The target was a CopG family transcriptional regulator from Acuticoccus. Its binding site consisted largely of loops and offered a tryptophan, several charged side chains, and a patch rich in glycine, cysteine and methionine.

Target sequence: MSRTSLLRAAMLAVAAMGVTPAIAADPSEHTMHVYKTPWCGCCGSWTDYMKSLGYRVEVTELDDLTSLRRQAAVPDEVRGCHITAVDGYVLEGHVPPEAIAKLLDERPDVHGIAVPGMPRGSIGMGDDPKARYDVVTFGAGTAQNSSIFYQAGR

Starting binder, a helical miniprotein of 75 residues: QSLEEIKKEFIKIAKKYHGKKGKGEEFRDEFIKLAEKYRDEKDIKKLVRDMLMEFEGSFELIEEIKEKLKKEGLL

Computed backbone of the complex, before any changes:
Amino acid sequence: MSRTSLLRAAMLAVAAMGVTPAIAADPSEHTMHVYKTPWCGCCGSWTDYMKSLGYRVEVTELDDLTSLRRQAAVPDEVRGCHITAVDGYVLEGHVPPEAIAKLLDERPDVHGIAVPGMPRGSIGMGDDPKARYDVVTFGAGTAQNSSIFYQAGR
Amino acid sequence: QSLEEIKKEFIKIAKKYHGKKGKGEEFRDEFIKLAEKYRDEKDIKKLVRDMLMEFEGSFELIEEIKEKLKKEGLL
Repeated sequence: MSRTSLLRAAMLAVAAMGVTPAIAADPSEHTMHVYKTPWCGCCGSWTDYMKSLGYRVEVTELDDLTSLRRQAAVPDEVRGCHITAVDGYVLEGHVPPEAIAKLLDERPDVHGIAVPGMPRGSIGMGDDPKARYDVVTFGAGTAQNSSIFYQAGR
Repeated sequence: QSLEEIKKEFIKIAKKYHGKKGKGEEFRDEFIKLAEKYRDEKDIKKLVRDMLMEFEGSFELIEEIKEKLKKEGLL
């Protein structure tokens, strides 16, 4: 029995048992890769809000996000104003931090979550905690193309 | 192609006014004029909606543009 076999077994066991870390809500452990146009002010406000929560944020500015949305498999029906990659998930649009925390805690089998459009009161669009809008999934492996993941303002 | 060239025209407007304080009315007028220019193009409403989602001014400016476009049948 090699010592590398024991180390691999221990790491696999820790990874399996550590899938439910109690500190999954610590933003500083996550890097967000944000893709936005240079002139999207609400996208910038959303980005600044995520930084203020402690997320590590890397911004790439593109004049046109169409090719990136296609590569990220974001359906046109859920399109927002910017794209974020975090922990292997895609976020489309003004996804609120509560939905992000839920996503990273539950880790559902989807490509990502989206806030379609730019709902008034969403993060970067007025920051109204009473604003009601849906966060939907996309890229599920079922016939379900999109389902409600989180309801903001409830 | 035609829709791609129209999109480039909207991007030029965004670049022209990016970082320019106090130019909201000029941006609004140019955006609406461009949308009007291409009123009869196939899928123009979708393009206008998509471009407006990626553009920023204040809340008030964006809502004003939306209202004017709806009034003209362009949104």

All structures and binding outcomes here were predicted from models of the complex, and none was measured.

At the outset, binder helix 1 lay against target W39 and the acidic pair D63 and D64. Helix 3 faced target R69, D76 and R79 and the patch around G80 and M118. The following loop ran past target W39, G41 and C42, and helix 4 reached target R120 and M125. This design was the first lead, and every edit was made to the binder.

The first variant was E54M, in helix 3, where the glutamate lay against target T37 and formed salt bridges with R69 and R79. Carrying E54M, the binder was predicted to bind worse than the current lead. It could not be placed reliably on the target, plausibly because a neutral methionine could not pair with either arginine.

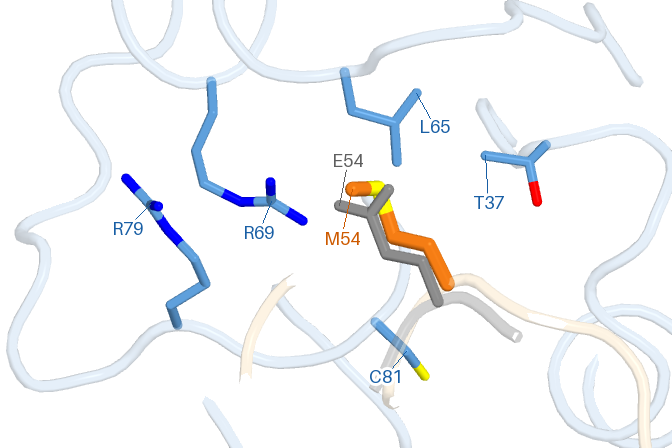
E54M is shown near target T37, L65, R69, R79 and C81, with the old side chain gray, the new one orange and target residues blue. Dashes in these pictures mark polar contacts in a single prediction; some don't hold up in repeat predictions, and the text doesn't count them.

Next came K7W+A14L+M53Y. In helix 1, K7 paired with target D64 and hydrogen-bonded to T66, and A14 touched target W39. In helix 3, M53 rested on target R79, G80, G117 and M118. The prediction for K7W+A14L+M53Y: a worse binder. No dependable binding geometry emerged. Lost polar contacts or added bulk could have been responsible, but the three edits could not be separated.

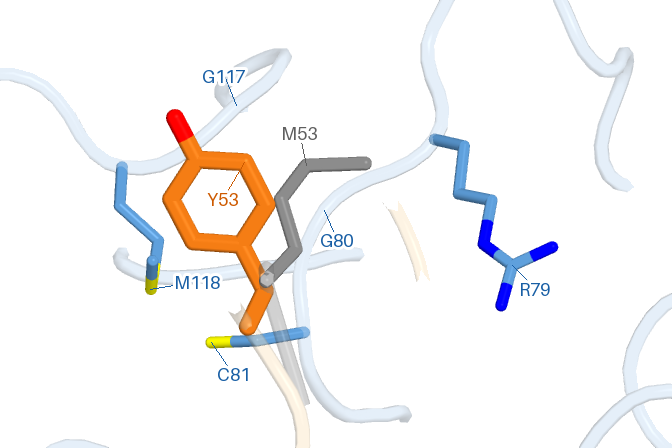
M53Y is shown with target R79, G80, C81, G117 and M118, with the variant laid onto the earlier design's pose.

M51K+E56Y changed a helix 3 methionine with no persistent target contact and a loop glutamate that touched target G41 and C42 and shared a backbone hydrogen bond with W39. Predicted affinity following M51K+E56Y turned out higher, and the variant became the current lead. Binder Y56 lay against target M118 and M125, K51 found no regular partner, and E54 gained hydrogen bonds to target T37 and W39. Aromatic rings pack well against methionine, making Y56 an attractive explanation, although neither edit was tested alone.

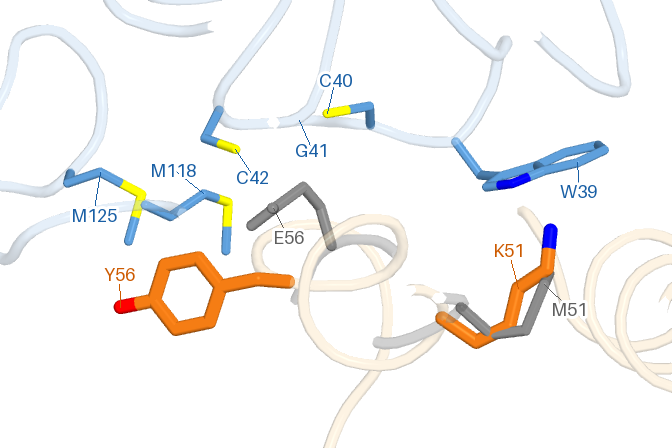
E56Y and M51K are shown with target W39, C40, G41, C42, M118 and M125.

K7H+M53Y+E54I replaced the lysine that held target D64 and T66, the methionine on target G80, G117 and M118, and the glutamate bonded to target T37 and W39. Under these edits, computed affinity went down sharply. The model settled on no trustworthy arrangement. Removing two charged, hydrogen-bonding side chains at once was a possible cause.

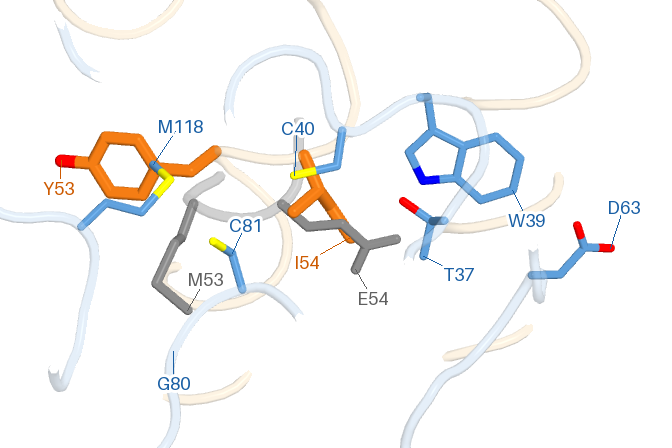
E54I and M53Y are shown with target T37, W39, C40, D63, G80, C81 and M118, with the variant laid onto the earlier design's pose.

K7R+H18Y+I62F changed the same lysine, a loop histidine touching target W39, and a helix 4 isoleucine without a lasting contact. The thing to know about this combination was that it strengthened the modelled interaction, so it became the current lead. Binder R7 kept the bonds to target D64 and T66 and also pressed against T66. Binder Y18 covered target P38 and W39 and hydrogen-bonded to the P38 backbone, while F62 only grazed target M118. Binder E54 also regained its salt bridge to target R69. Extra contact surface without loss of charge probably helped, though each edit's share was unknown.

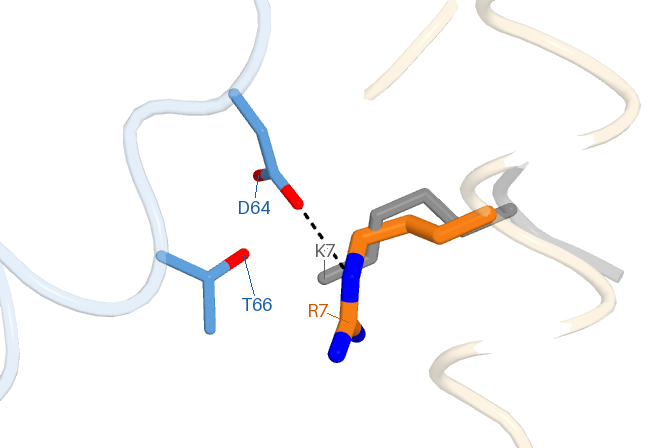
K7R is shown with target D64 and T66.

M53I altered the helix 3 residue that now spanned target R79, G80, C81, G117 and M118. Carrying M53I, the binder was expected to bind worse than the current lead. Isoleucine reached only C81 and M118, suggesting that a shorter, branched side chain could not stretch across the patch.

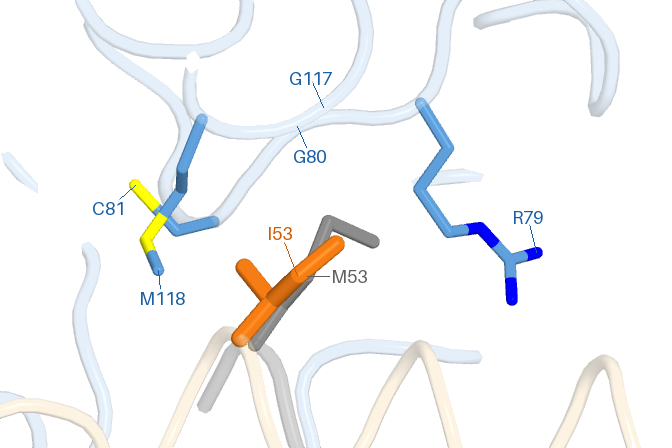
M53I is shown with target R79, G80, C81, G117 and M118.

K15F+K46W+M53S changed that methionine and two lysines. K15, in helix 1, touched target W39 and paired with D63, and K46, in helix 3, paired with target D76. The computed result: a far worse binder. Its position on the target was uncertain. Serine was probably too small for the patch, and neither aromatic residue could form a salt bridge, but no single edit could be blamed.

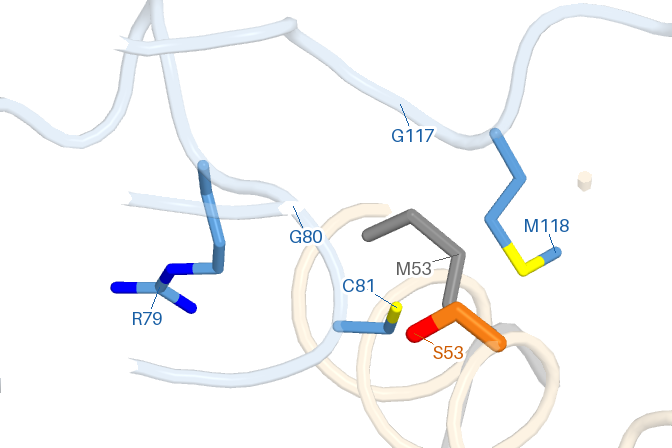
M53S is shown with target R79, G80, C81, G117 and M118.

I11L exchanged a helix 1 residue touching target W39, D63 and D64 for its isomer. Predicted affinity following I11L turned out much lower. Leucine kept W39 and D63 but lost D64, and binder E54 lost its salt bridge to target R69. These modest changes did not fully explain so large a drop, which suggested that exact shape mattered here beyond hydrophobicity.

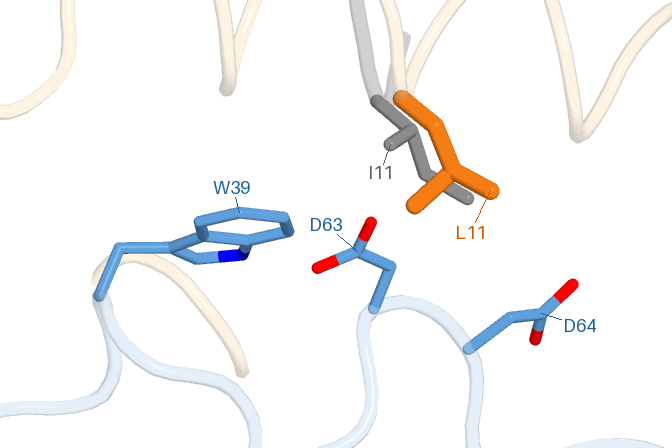
I11L is shown with target W39, D63 and D64.

R7E+I11M+F59L changed that isoleucine, the arginine on target D64 and T66, and a helix 4 phenylalanine then touching target W39. Under these edits, modelled affinity fell steeply. The binder shifted: E7 paired with target R79, M11 touched only target W39, and L59 had no stable partner. The salt bridges from binder K46 and D50 to target D76 and R79 disappeared. Repulsion between binder E7 and target D64 may have contributed, alongside the altered packing.

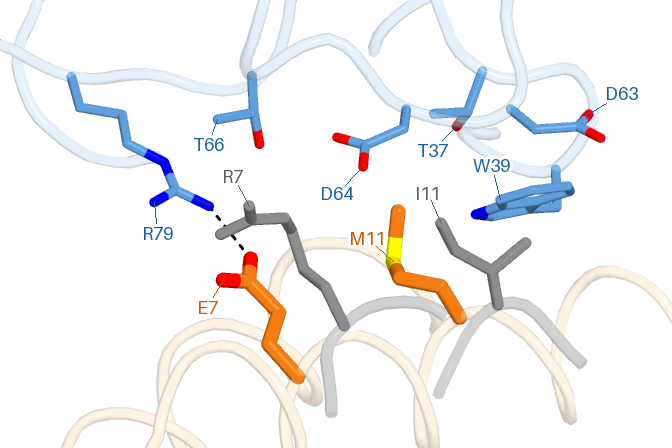
I11M and R7E are shown with target T37, W39, D63, D64, T66 and R79.

E54N replaced the glutamate that lay on target T37 and paired with R69. The main point about E54N was that it weakened the predicted interaction. Asparagine kept the T37 contact and made a backbone hydrogen bond there, but the salt bridge was gone. Together with E54M, this implied that the position needed negative charge and that polarity alone was insufficient.

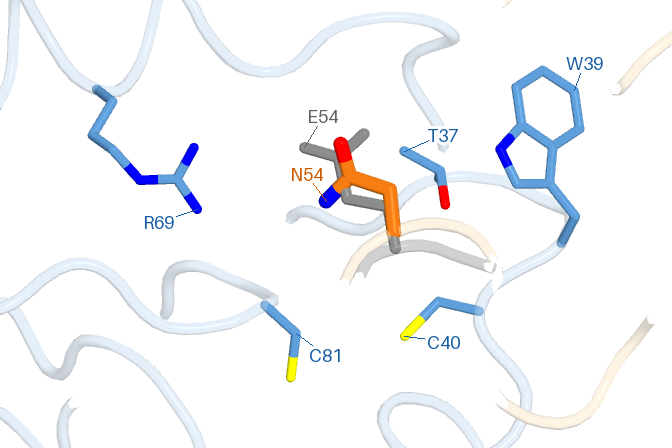
E54N is shown with target T37, W39, C40, R69 and C81.

K46L replaced the helix 3 lysine that rested against target D76 and formed a salt bridge with it. Carrying K46L, the binder was predicted to bind better than the current lead, and took its place. Leucine still touched D76, while binder Y56 gained contact with target G41 and binder F59 with target R120. The salt bridge was apparently dispensable, perhaps because an ion pair may barely repay the cost of stripping water from its charges.

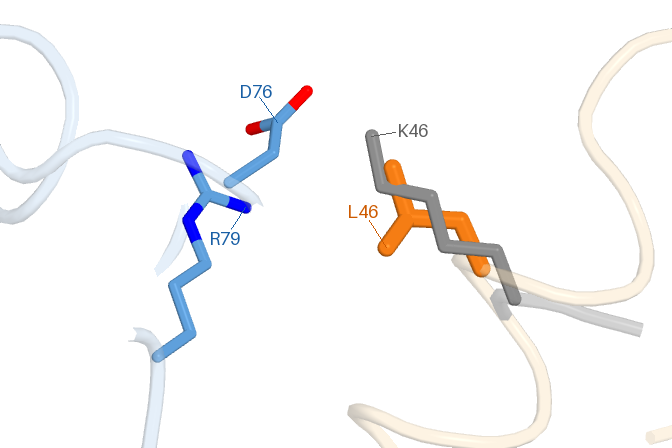
K46L is shown with target D76 and R79.

L46Y then put a ring in place of the leucine beside target D76. The prediction for L46Y: a worse binder. Tyrosine also touched D76, but contacts changed elsewhere. Binder S58 and F59 gained target W39, while Y18 lost its packing on target P38, E54 its backbone bond to W39, and Y56 its contact with G41. The larger ring may have nudged the binder into a poorer fit.

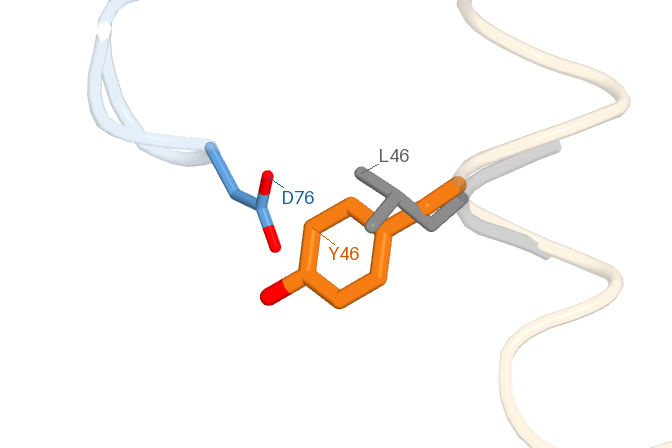
L46Y is shown with target D76.

Y18R changed the loop tyrosine that covered target P38 and W39 and bonded to the P38 backbone. Computed affinity following Y18R turned out far lower. Arginine touched W39 and formed a salt bridge with target D63, but gave up P38. Binder I11 and E54 also lost contacts with W39, and Y56 with target G41. The new ion pair seemed a poor trade for a close fit around this target loop.

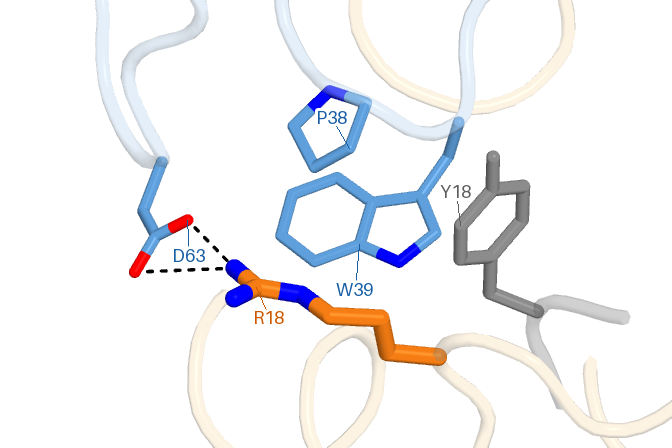
Y18R is shown with target P38, W39 and D63.

F55Y added a hydroxyl to the loop phenylalanine lying against target W39. Under F55Y, predicted affinity went up, and the variant became the current lead. Tyrosine touched the same tryptophan and no new bond appeared, so the contacts did not explain the gain.

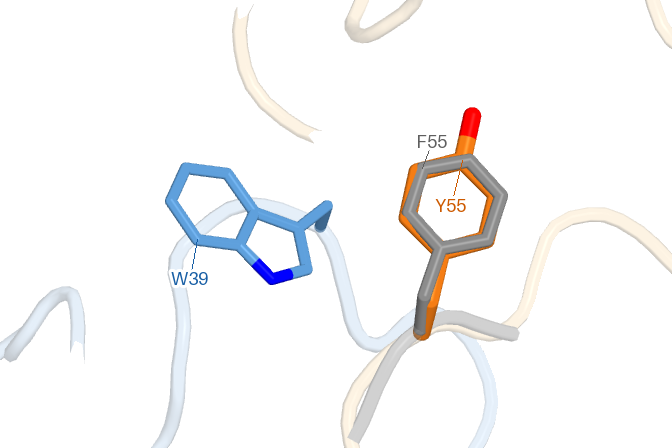
F55Y is shown with target W39.

I11Y replaced the isoleucine set among target W39, D63 and D64. What mattered about I11Y was that it greatly weakened the modelled interaction. Tyrosine kept W39 and D63 but missed D64. Binder K15 lost its W39 contact and its salt bridge to D63, and binder Y56 lost its backbone bond to W39. As with leucine, a different shape here appeared to disturb other parts of the interface.

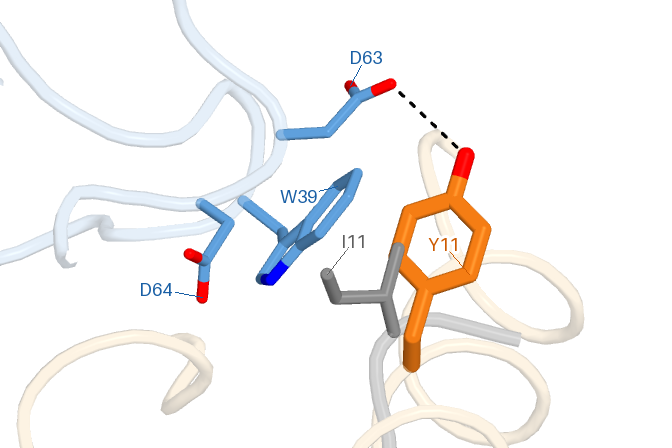
I11Y is shown with target W39, D63 and D64.

Y18L+M53Y changed the tyrosine on target P38 and W39 and the methionine on target G80, C81, G117 and M118. Carrying both, the binder was predicted to bind much like the current lead, which was retained. Each new side chain kept its predecessor's packing partners, although L18 lacked the hydrogen bond to P38. Covering these surfaces seemed to matter more than residue identity, unless the edits offset each other. Tyrosine at binder position 53, present in two earlier losing variants, could evidently be accommodated in this setting.

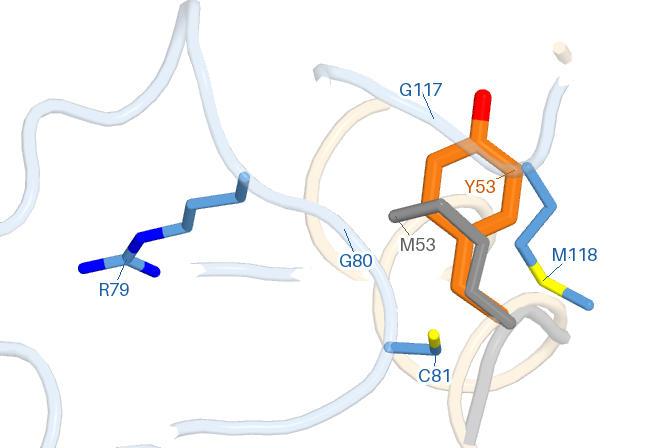
M53Y is shown with target R79, G80, C81, G117 and M118.

M53A+Y55F+F59Y changed the same methionine, the loop tyrosine on target W39, and the helix 4 phenylalanine on target R120 and M125. The computed result: a worse binder. Alanine reached only target C81 and M118, while both aromatic positions kept their partners. Reduced coverage of the patch and reversal of the favorable F55Y edit were both plausible causes.

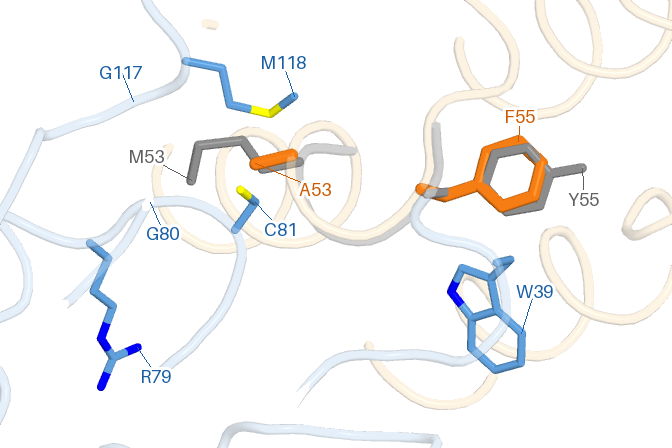
M53A and Y55F are shown with target W39, R79, G80, C81, G117 and M118.

The best design overall was therefore the lead established by F55Y, carrying K7R+H18Y+K46L+M51K+F55Y+E56Y+I62F. It was predicted to bind far better than the starting design, and its interface was modelled with confidence.

Final sequence: QSLEEIRKEFIKIAKKYYGKKGKGEEFRDEFIKLAEKYRDEKDIKLLVRDKLMEYYGSFELFEEIKEKLKKEGLL

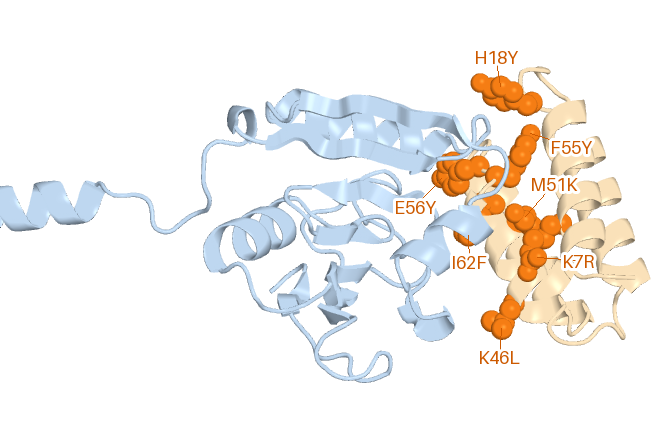
The whole final complex is shown with the target pale blue, the binder pale orange, and side chains that differ from the start as orange spheres.

The predictions favored a binder that surrounded target W39, using I11, A14, K15, Y18 and Y55. Position 11 looked especially strict, since every variant that replaced its isoleucine fared far worse. Position 18 called for a side chain covering both target P38 and W39, and tyrosine was preferred to phenylalanine at 55. On the methionine-rich patch, the models favored a binder residue at 53 long enough to reach target G80 and G117, such as methionine or possibly tyrosine. Binder rings completed this packing, with Y56 and F62 on target M118 and M125 and F59 on target R120 and M125, although none was tested alone. Y56 also made backbone hydrogen bonds to target W39 and G41.

Around this core, the predictions favored glutamate at binder position 54 facing target R69, and leucine over lysine or tyrosine at 46. Every lead kept a positive residue at 7, near target D64 and T66, and the final design paired binder K15, D50 and K51 with target D63, R79 and D64, respectively. The changes to avoid in the binder, by these predictions, were reshaping position 11, shortening 53, neutralizing 54, and trading the packing at 18 for a salt bridge.